# Substitutions in a minibinder against RNA 2',3'-cyclic phosphodiesterase

The target is RNA 2',3'-cyclic phosphodiesterase from Clostridia.

Target sequence: MRLFIGIKTGCEDYLAELQRRLSELGRGRLTERDNLHITLKFLGEVPPHRVKEICGAMAGVSGRPMSLKCLGVHVFNSKGIISCGVGGDTAALRALAAKLEAALETIGFPKENRPFRAHITLARDFRPNPGADVESIPFSGKAFSVKEMILFESAHVGGRLAYLPLYTQQLR

Starting binder: MDRIINLPGFQLRTRTVTDSDGNTYVLRALRLDDGEPFYTAVLVNRDPGRSRRPSRDARRQARQFYREAEREFRQ

In silico complex, binder last:
């Protein structure tokens, strides 16, 4: 099972408007509305018998509900990843991600080499039109609450990439 | 992607359904140990602009699946 742990924002209308404006400035593969999320930890290919211990690690992570904010459009990397930035209580989000990573390391999931960088992928393989500046797209921001983290399976259903909830851990 | 997993302390049921409006859903039921089952439904909507509210038929099929999974978990 291909697994990751993430957060749903509920800001899909706000994010879709950013994606619409982005599409005026270039071409790329837009993240499907239902797939918009923040990734906390990628787990890769996981045998089904390990799922229970992952859920146990998630249940052991202490963290409070937090208020975050969807921001504007950013070039995330040179490989054509365009993201929405994340604001609000980002210190609490970084702390949650660090605790989760530490708990999963104790059961054999390696830490990431790079620091946690909260983002919402809007597009992949994005190629801007000549002279376009995606980071100049106007935005108002959209606040959202985080009360849970979700263990997702990444799978194709009818030729479409889907992120299927497997387990939900409430924040305390 | 219909799936049945029965392992010590981990039971999973997955079913793909299509409702009368042509919307496709992935339904899941998970039970860890002897705890309460966790139920989900994910819409895989292929048509832009279609309503995202689940139809009556989709809710009926989900409820039927959850009852079936509940019976299977308690056996």
């Amino acid at each position: 099972m291909r697994l990751f742990i993430g957060i749903k924002t509920g800001c899909e209308d706000y994010l879709a408007e950013l994606q619409r404006r982005l599409s005026e400035l270039g071409r790329g593969r837009l993240t499907e509305r239902d797939n918009l999320h923040i990734t906390l930890k990628f787990l890769g290919e996981v045998p089904p018998h390990r799922v229970k211990e992952i859920c146990g690690a998630m249940a052991g992570v202490s963290g409070r509900p937090m208020s975050l904010k969807c921001l504007g459009v950013h070039v995330f990397n040179s490989k054509g990843i365009i993201s929405c930035g994340v604001g609000g209580d980002t210190a609490a989000l970084r702390a949650l991600a660090a605790k989760l990573e530490a708990a999963l390391e104790t059961i054999g999931f390696p830490k990431e080499n790079r620091p946690f960088r909260a983002h919402i992928t809007l597009a992949r393989d994005f190629r801007p039109n000549p002279g376009a500046d995606v980071e100049s797209i106007p935005f108002s921001g959209k606040a959202f609450s985080v009360k849970e983290m979700i263990l997702f399976e990444s799978a194709h259903v009818g030729g479409r990439l889907a992120y299927l909830p497997l387990y939900t851990q409430q924040l305390r | 992607m219909d799936r049945i997993i029965n392992l010590p302390g981990f039971q999973l049921r997955t079913r793909t359904v299509t409702d009368s409006d042509g919307n496709t859903y992935v339904l899941r039921a998970l039970r860890l140990d002897d705890g309460e089952p966790f139920y989900t439904a994910v819409l895989v909507n292929r048509d832009p602009g279609r309503s995202r509210r689940p139809s009556r038929d989709a809710r009926r099929q989900a409820r039927q699946f959850y009852r079936e999974a509940e019976r299977e978990f308690r056996q």

All structures here are computed, and every statement about binding is a prediction from a modeled interface, not a measurement.

## Step 1: F10D, V42L and L43M

Three binder strand residues change together: Phe10 rests on the target's Pro48 and Val51, Val42 lies against its Leu164 and Pro165, and Leu43 grazes its Asp34. The combination is predicted to be severely damaging. No reliable binding arrangement emerges, so the contacts cannot show which substitution is responsible.

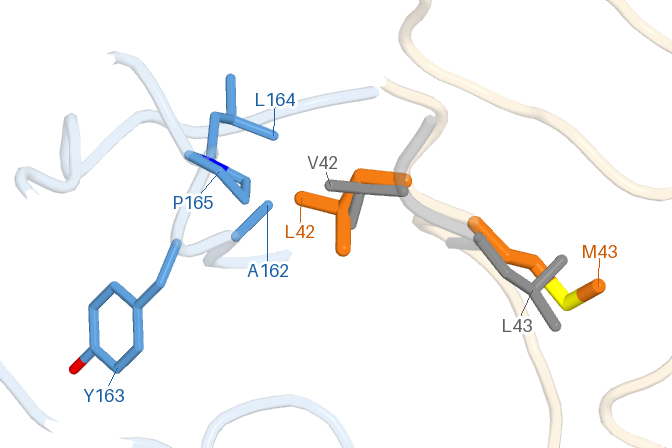
V42L and L43M, overlaid on the parent's pose near target Leu164 and Pro165, with old side chains gray, new ones orange and target residues blue. These views use one predicted model apiece and draw its polar contacts as dashes; the text follows the consensus of the predictions, so the two can differ.

## Step 2: Y66F

Tyr66, in the binder's helix, has no lasting contact with the target. Removing its hydroxyl is predicted to be tolerated, without benefit. Phe66 also stays clear of the interface, which probably explains the indifference. The parent sequence is unchanged.

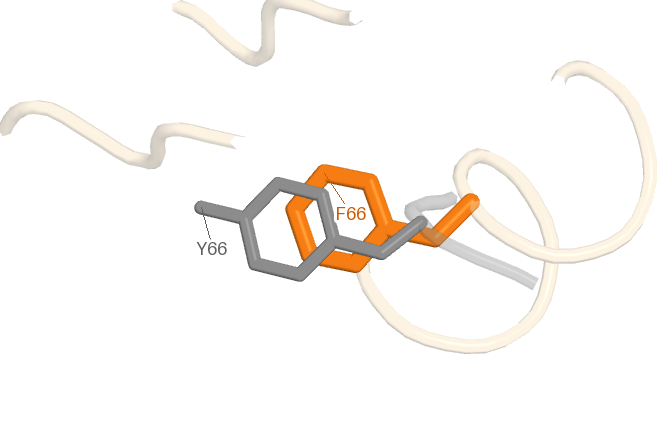
Y66F, with no target residue near enough to draw.

## Step 3: R46S

The binder's loop residue Arg46 makes a backbone hydrogen bond to target Arg160. With serine, the predicted effect is neutral, and the parent sequence stays. Ser46 only brushes Arg160, but the binder's Asn45 now hydrogen-bonds to it, perhaps compensating.

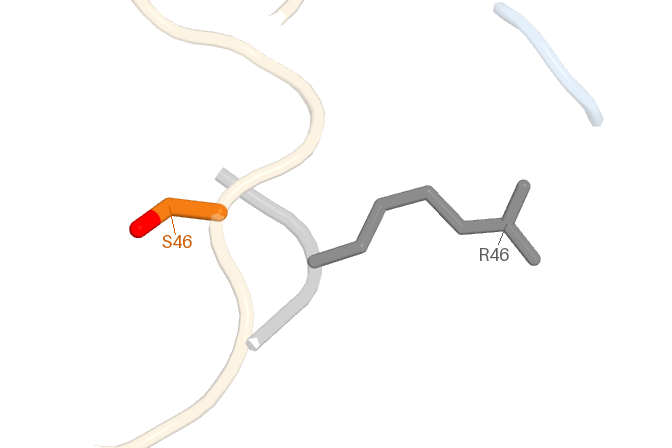
R46S, with the old binder overlaid on the new pose and no target residue in drawing range.

## Step 4: G9H

Gly9, in a binder loop, lightly touches target Lys52. Histidine here is predicted to destabilize the complex, even though it packs against Lys52 and contacts appear elsewhere. The loop may need glycine's flexibility or small size.

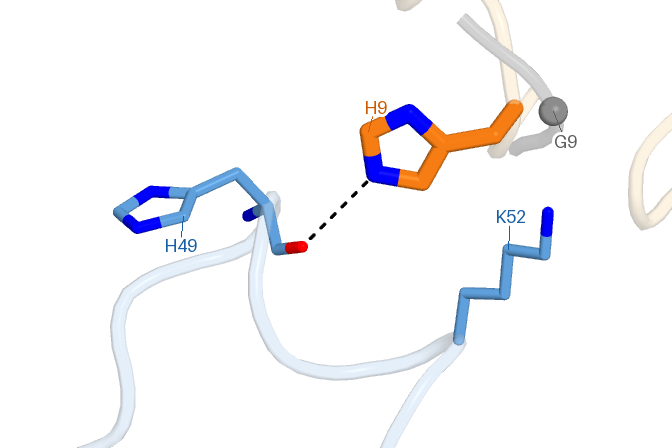
G9H beside target His49 and Lys52.

## Step 5: V42L

This substitution now comes alone, at the binder strand position that meets target Leu164 and Pro165. The predicted effect is negative. Leucine keeps the same partners, so its longer shape may fit less well than valine, whose branching at the beta carbon also suits a strand.

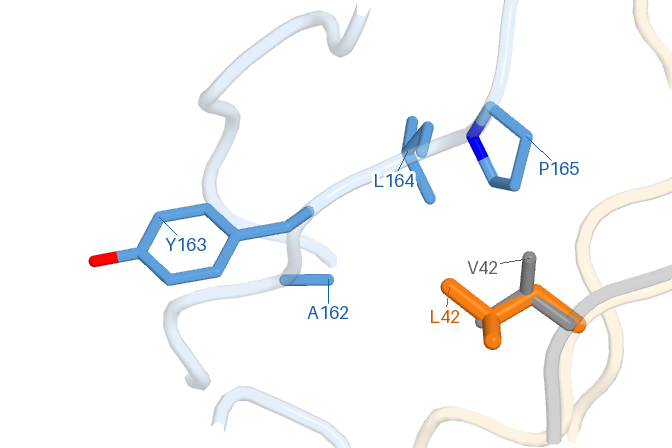
V42L facing target Ala162, Tyr163, Leu164 and Pro165.

## Step 6: V42T

Binder Val42, against target Leu164 and Pro165, next trades a methyl group for a hydroxyl. This is predicted to be advantageous, and V42T enters the parent sequence. Threonine preserves the packing, and binder Asn45 gains a hydrogen bond to target Arg160. A compact, beta-branched shape seems to suit the site, though the contacts do not clearly explain threonine's edge over valine.

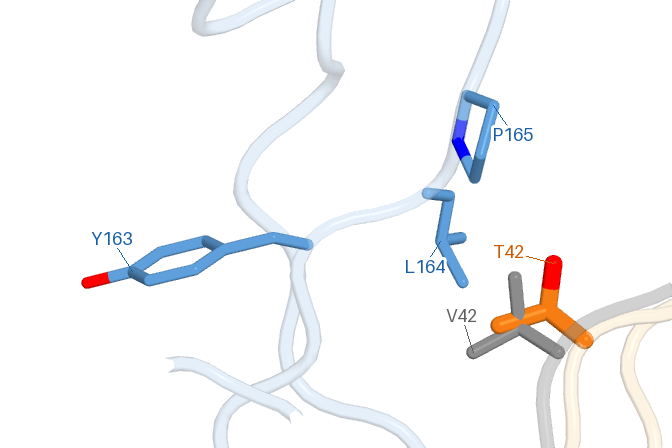
V42T alongside target Tyr163, Leu164 and Pro165.

## Step 7: R28T

Arg28, on a binder strand, forms a salt bridge with target Glu153, packs against that residue and Leu164, and hydrogen-bonds to the Leu164 backbone. Threonine is predicted to stabilize the complex and is carried forward.

Thr28 only grazes target Pro165 and Leu166, and binder Leu12 loosens its contact with Leu166. However, binder Thr40 gains a hydrogen bond to the Pro165 backbone. The shorter side chain may let the binder's sheet settle against this target strand.

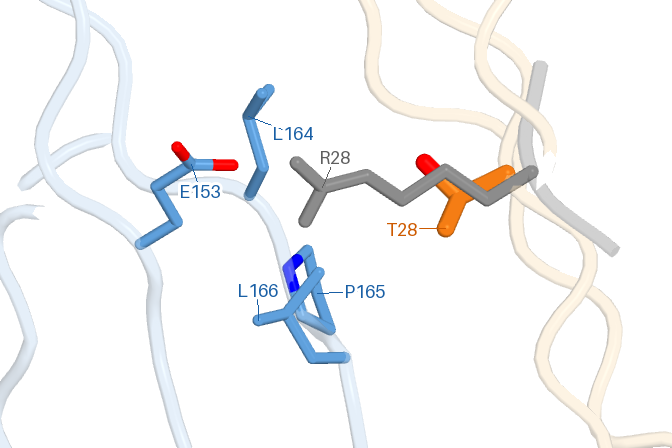
R28T near target Glu153, Leu164, Pro165 and Leu166.

## Step 8: L12N

The binder's strand residue Leu12 now makes only glancing contact with target Met1 and Leu166. The predicted effect of asparagine is strongly negative. Asn12 still skims Leu166, and so small a contact change hardly explains the drop. Leucine may support the binder's sheet or shelter a nonpolar patch.

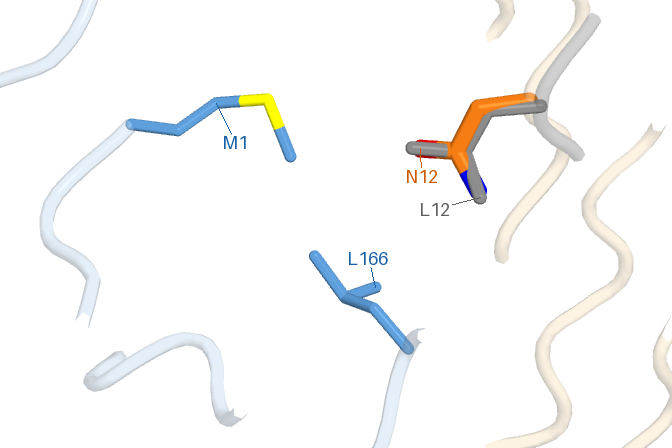
L12N near target Met1 and Leu166.

## Step 9: R3L

Arg3, on the binder's first strand, forms a salt bridge with target Glu153. Leucine is predicted to be highly damaging. It finds no stable partner, and binder Thr40 stops packing against target Pro165. With Arg28 already gone, Glu153 probably depends on Arg3 to balance its charge.

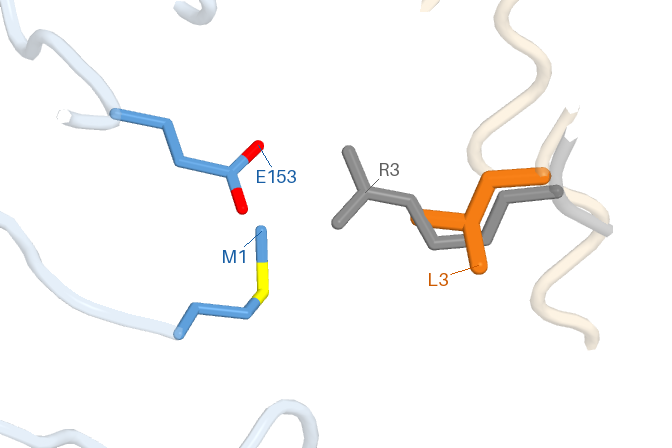
R3L near target Met1 and Glu153.

## Step 10: F38W

In the starting model, the binder's strand residue Phe38 lies across target Leu166, Tyr167 and Thr168. Tryptophan is predicted to destabilize the complex. Of those partners it keeps only Thr168, while binder Thr40 and Arg52 lose their packing on target Pro165 and Arg33, respectively. The larger ring probably fits this surface poorly.

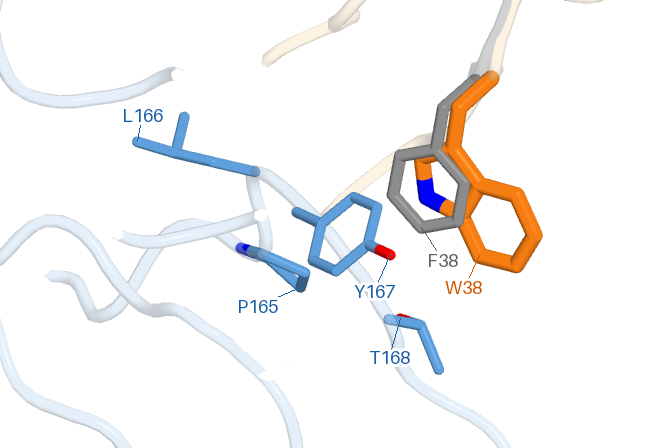
F38W by target Pro165, Leu166, Tyr167 and Thr168.

## Step 11: M1R, L12V and N45Y

All three binder residues make light contacts: Met1 with target Glu153, Ala155 and Leu164, Leu12 with target Met1 and Leu166, and Asn45 with target Arg160. Together, the substitutions have a negative predicted effect.

Tyr45 packs against Arg160, but Arg1 and Val12 have no lasting partners, and binder Leu30 and Thr40 lose packing on target Tyr167 and Pro165. The losses may outweigh the gains, though no single substitution can be blamed.

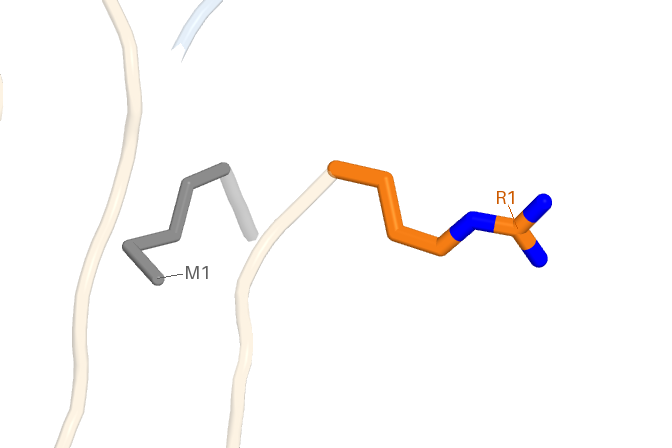
M1R, with the old binder overlaid on the new pose and no target residue close enough to show.

## Step 12: F10T, G35R and D47A

Binder Phe10 sits against target Pro48 and Val51, while the binder's loop residues Gly35 and Asp47 have no steady partners. The trio is predicted to be advantageous, and all three join the parent sequence.

Thr10 lightly touches target Pro48, Val51 and Lys52, Arg35 grazes target Tyr167, and Ala47 remains free. Binder Leu30 shifts from Tyr167 to Val51, possibly using room vacated by the phenyl ring. The benefit cannot be assigned to any one substitution.

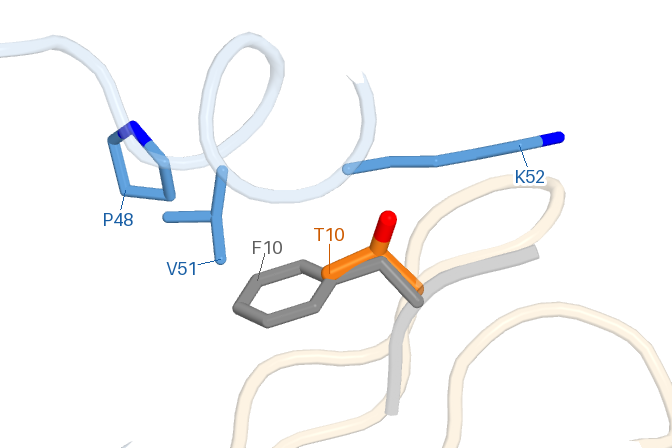
F10T near target Pro48, Val51 and Lys52.

## Step 13: I5V, L7P and T10I

On the binder's first strand, Ile5 contacts target Pro48, and Leu7 contacts Pro48 and His49. On the next, Thr10 brushes target Pro48, Val51 and Lys52. These substitutions are predicted to destabilize the complex greatly.

Val5 and Pro7 keep the same partners, and Ile10 packs against His49, Val51 and Lys52, but binder Leu30 leaves Val51. Proline lacks a backbone NH and could distort the strand, although its role is not isolated.

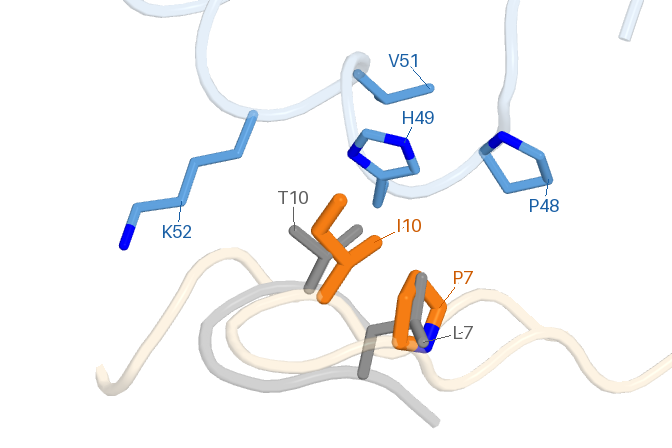
T10I and L7P beside target Pro48, His49, Val51 and Lys52.

## Step 14: R3D

This substitution reverses the charge of binder Arg3, the salt-bridge partner of target Glu153. It is predicted to be damaging. Asp3 makes no lasting contact, and binder Met1 slips off target Ala155. As with leucine, the lost salt bridge is the likely cause, though the contacts do not explain why aspartate costs less.

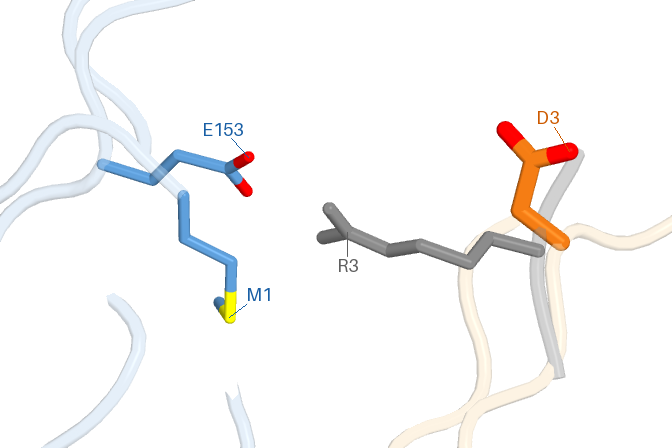
R3D near target Met1 and Glu153.

## Step 15: G9W

Binder Gly9, the loop residue just touching target Lys52, becomes tryptophan. Here the predicted effect is sharply negative. Trp9 packs against Lys52, while binder Met1 loses its packing on target Ala155. As with histidine, the added contact apparently cannot make up for crowding or stiffening the loop.

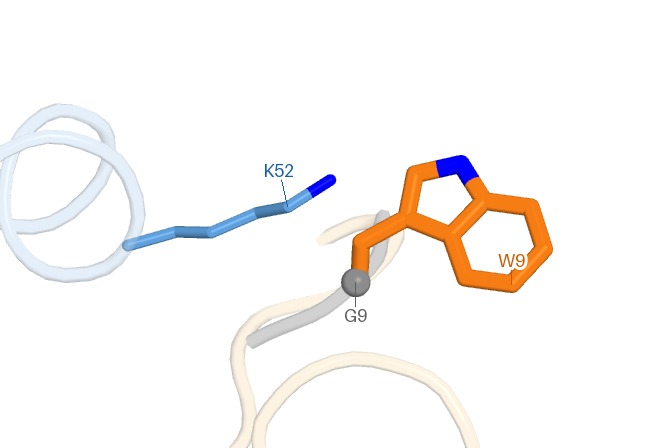
G9W beside target Lys52.

## The resulting design

The best design carries F10T, R28T, G35R, V42T and D47A. It is predicted to bind far better than the starting binder, with a confidently modeled interface.

Final sequence: MDRIINLPGTQLRTRTVTDSDGNTYVLTALRLDDREPFYTATLVNRAPGRSRRPSRDARRQARQFYREAEREFRQ

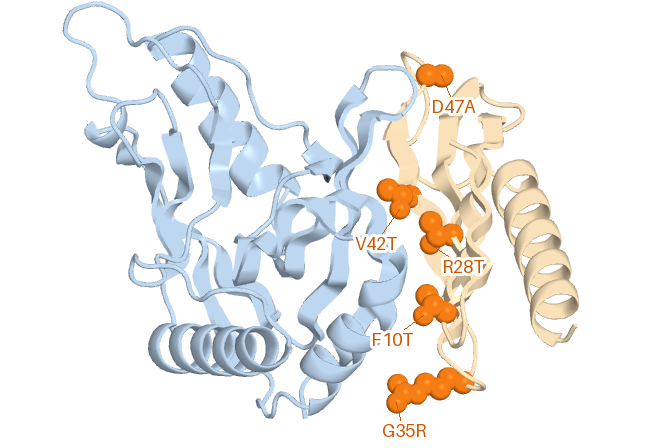
The whole final complex, with the target pale blue, the binder pale orange and side chains that differ from the start as orange spheres.

## What this target wants

The predictions favor compact, beta-branched side chains along the target's strand around Leu164 and Pro165. In the final model, binder Thr28 and Thr40 hydrogen-bond to the Pro165 backbone, Thr42 packs against both residues, and Val26 and Val44 cover target Val157.

Nonpolar binder residues extend the interface: Ile5 and Leu7 on target Pro48, Leu30 on Val51, Leu32 on Cys55 and Tyr167, and Phe38 on Tyr167. Among charged pairs, the predictions support keeping binder Arg3 opposite target Glu153. Binder Asp33 and Arg52 also pair with target Lys52 and Asp34, respectively, but neither is varied.

The predictions favor retaining the binder's Gly9 and Leu12, despite their slight contacts. They argue against bulky rings at binder position 9, asparagine at 12, tryptophan at 38, leucine at 42 and losing the positive charge at 3.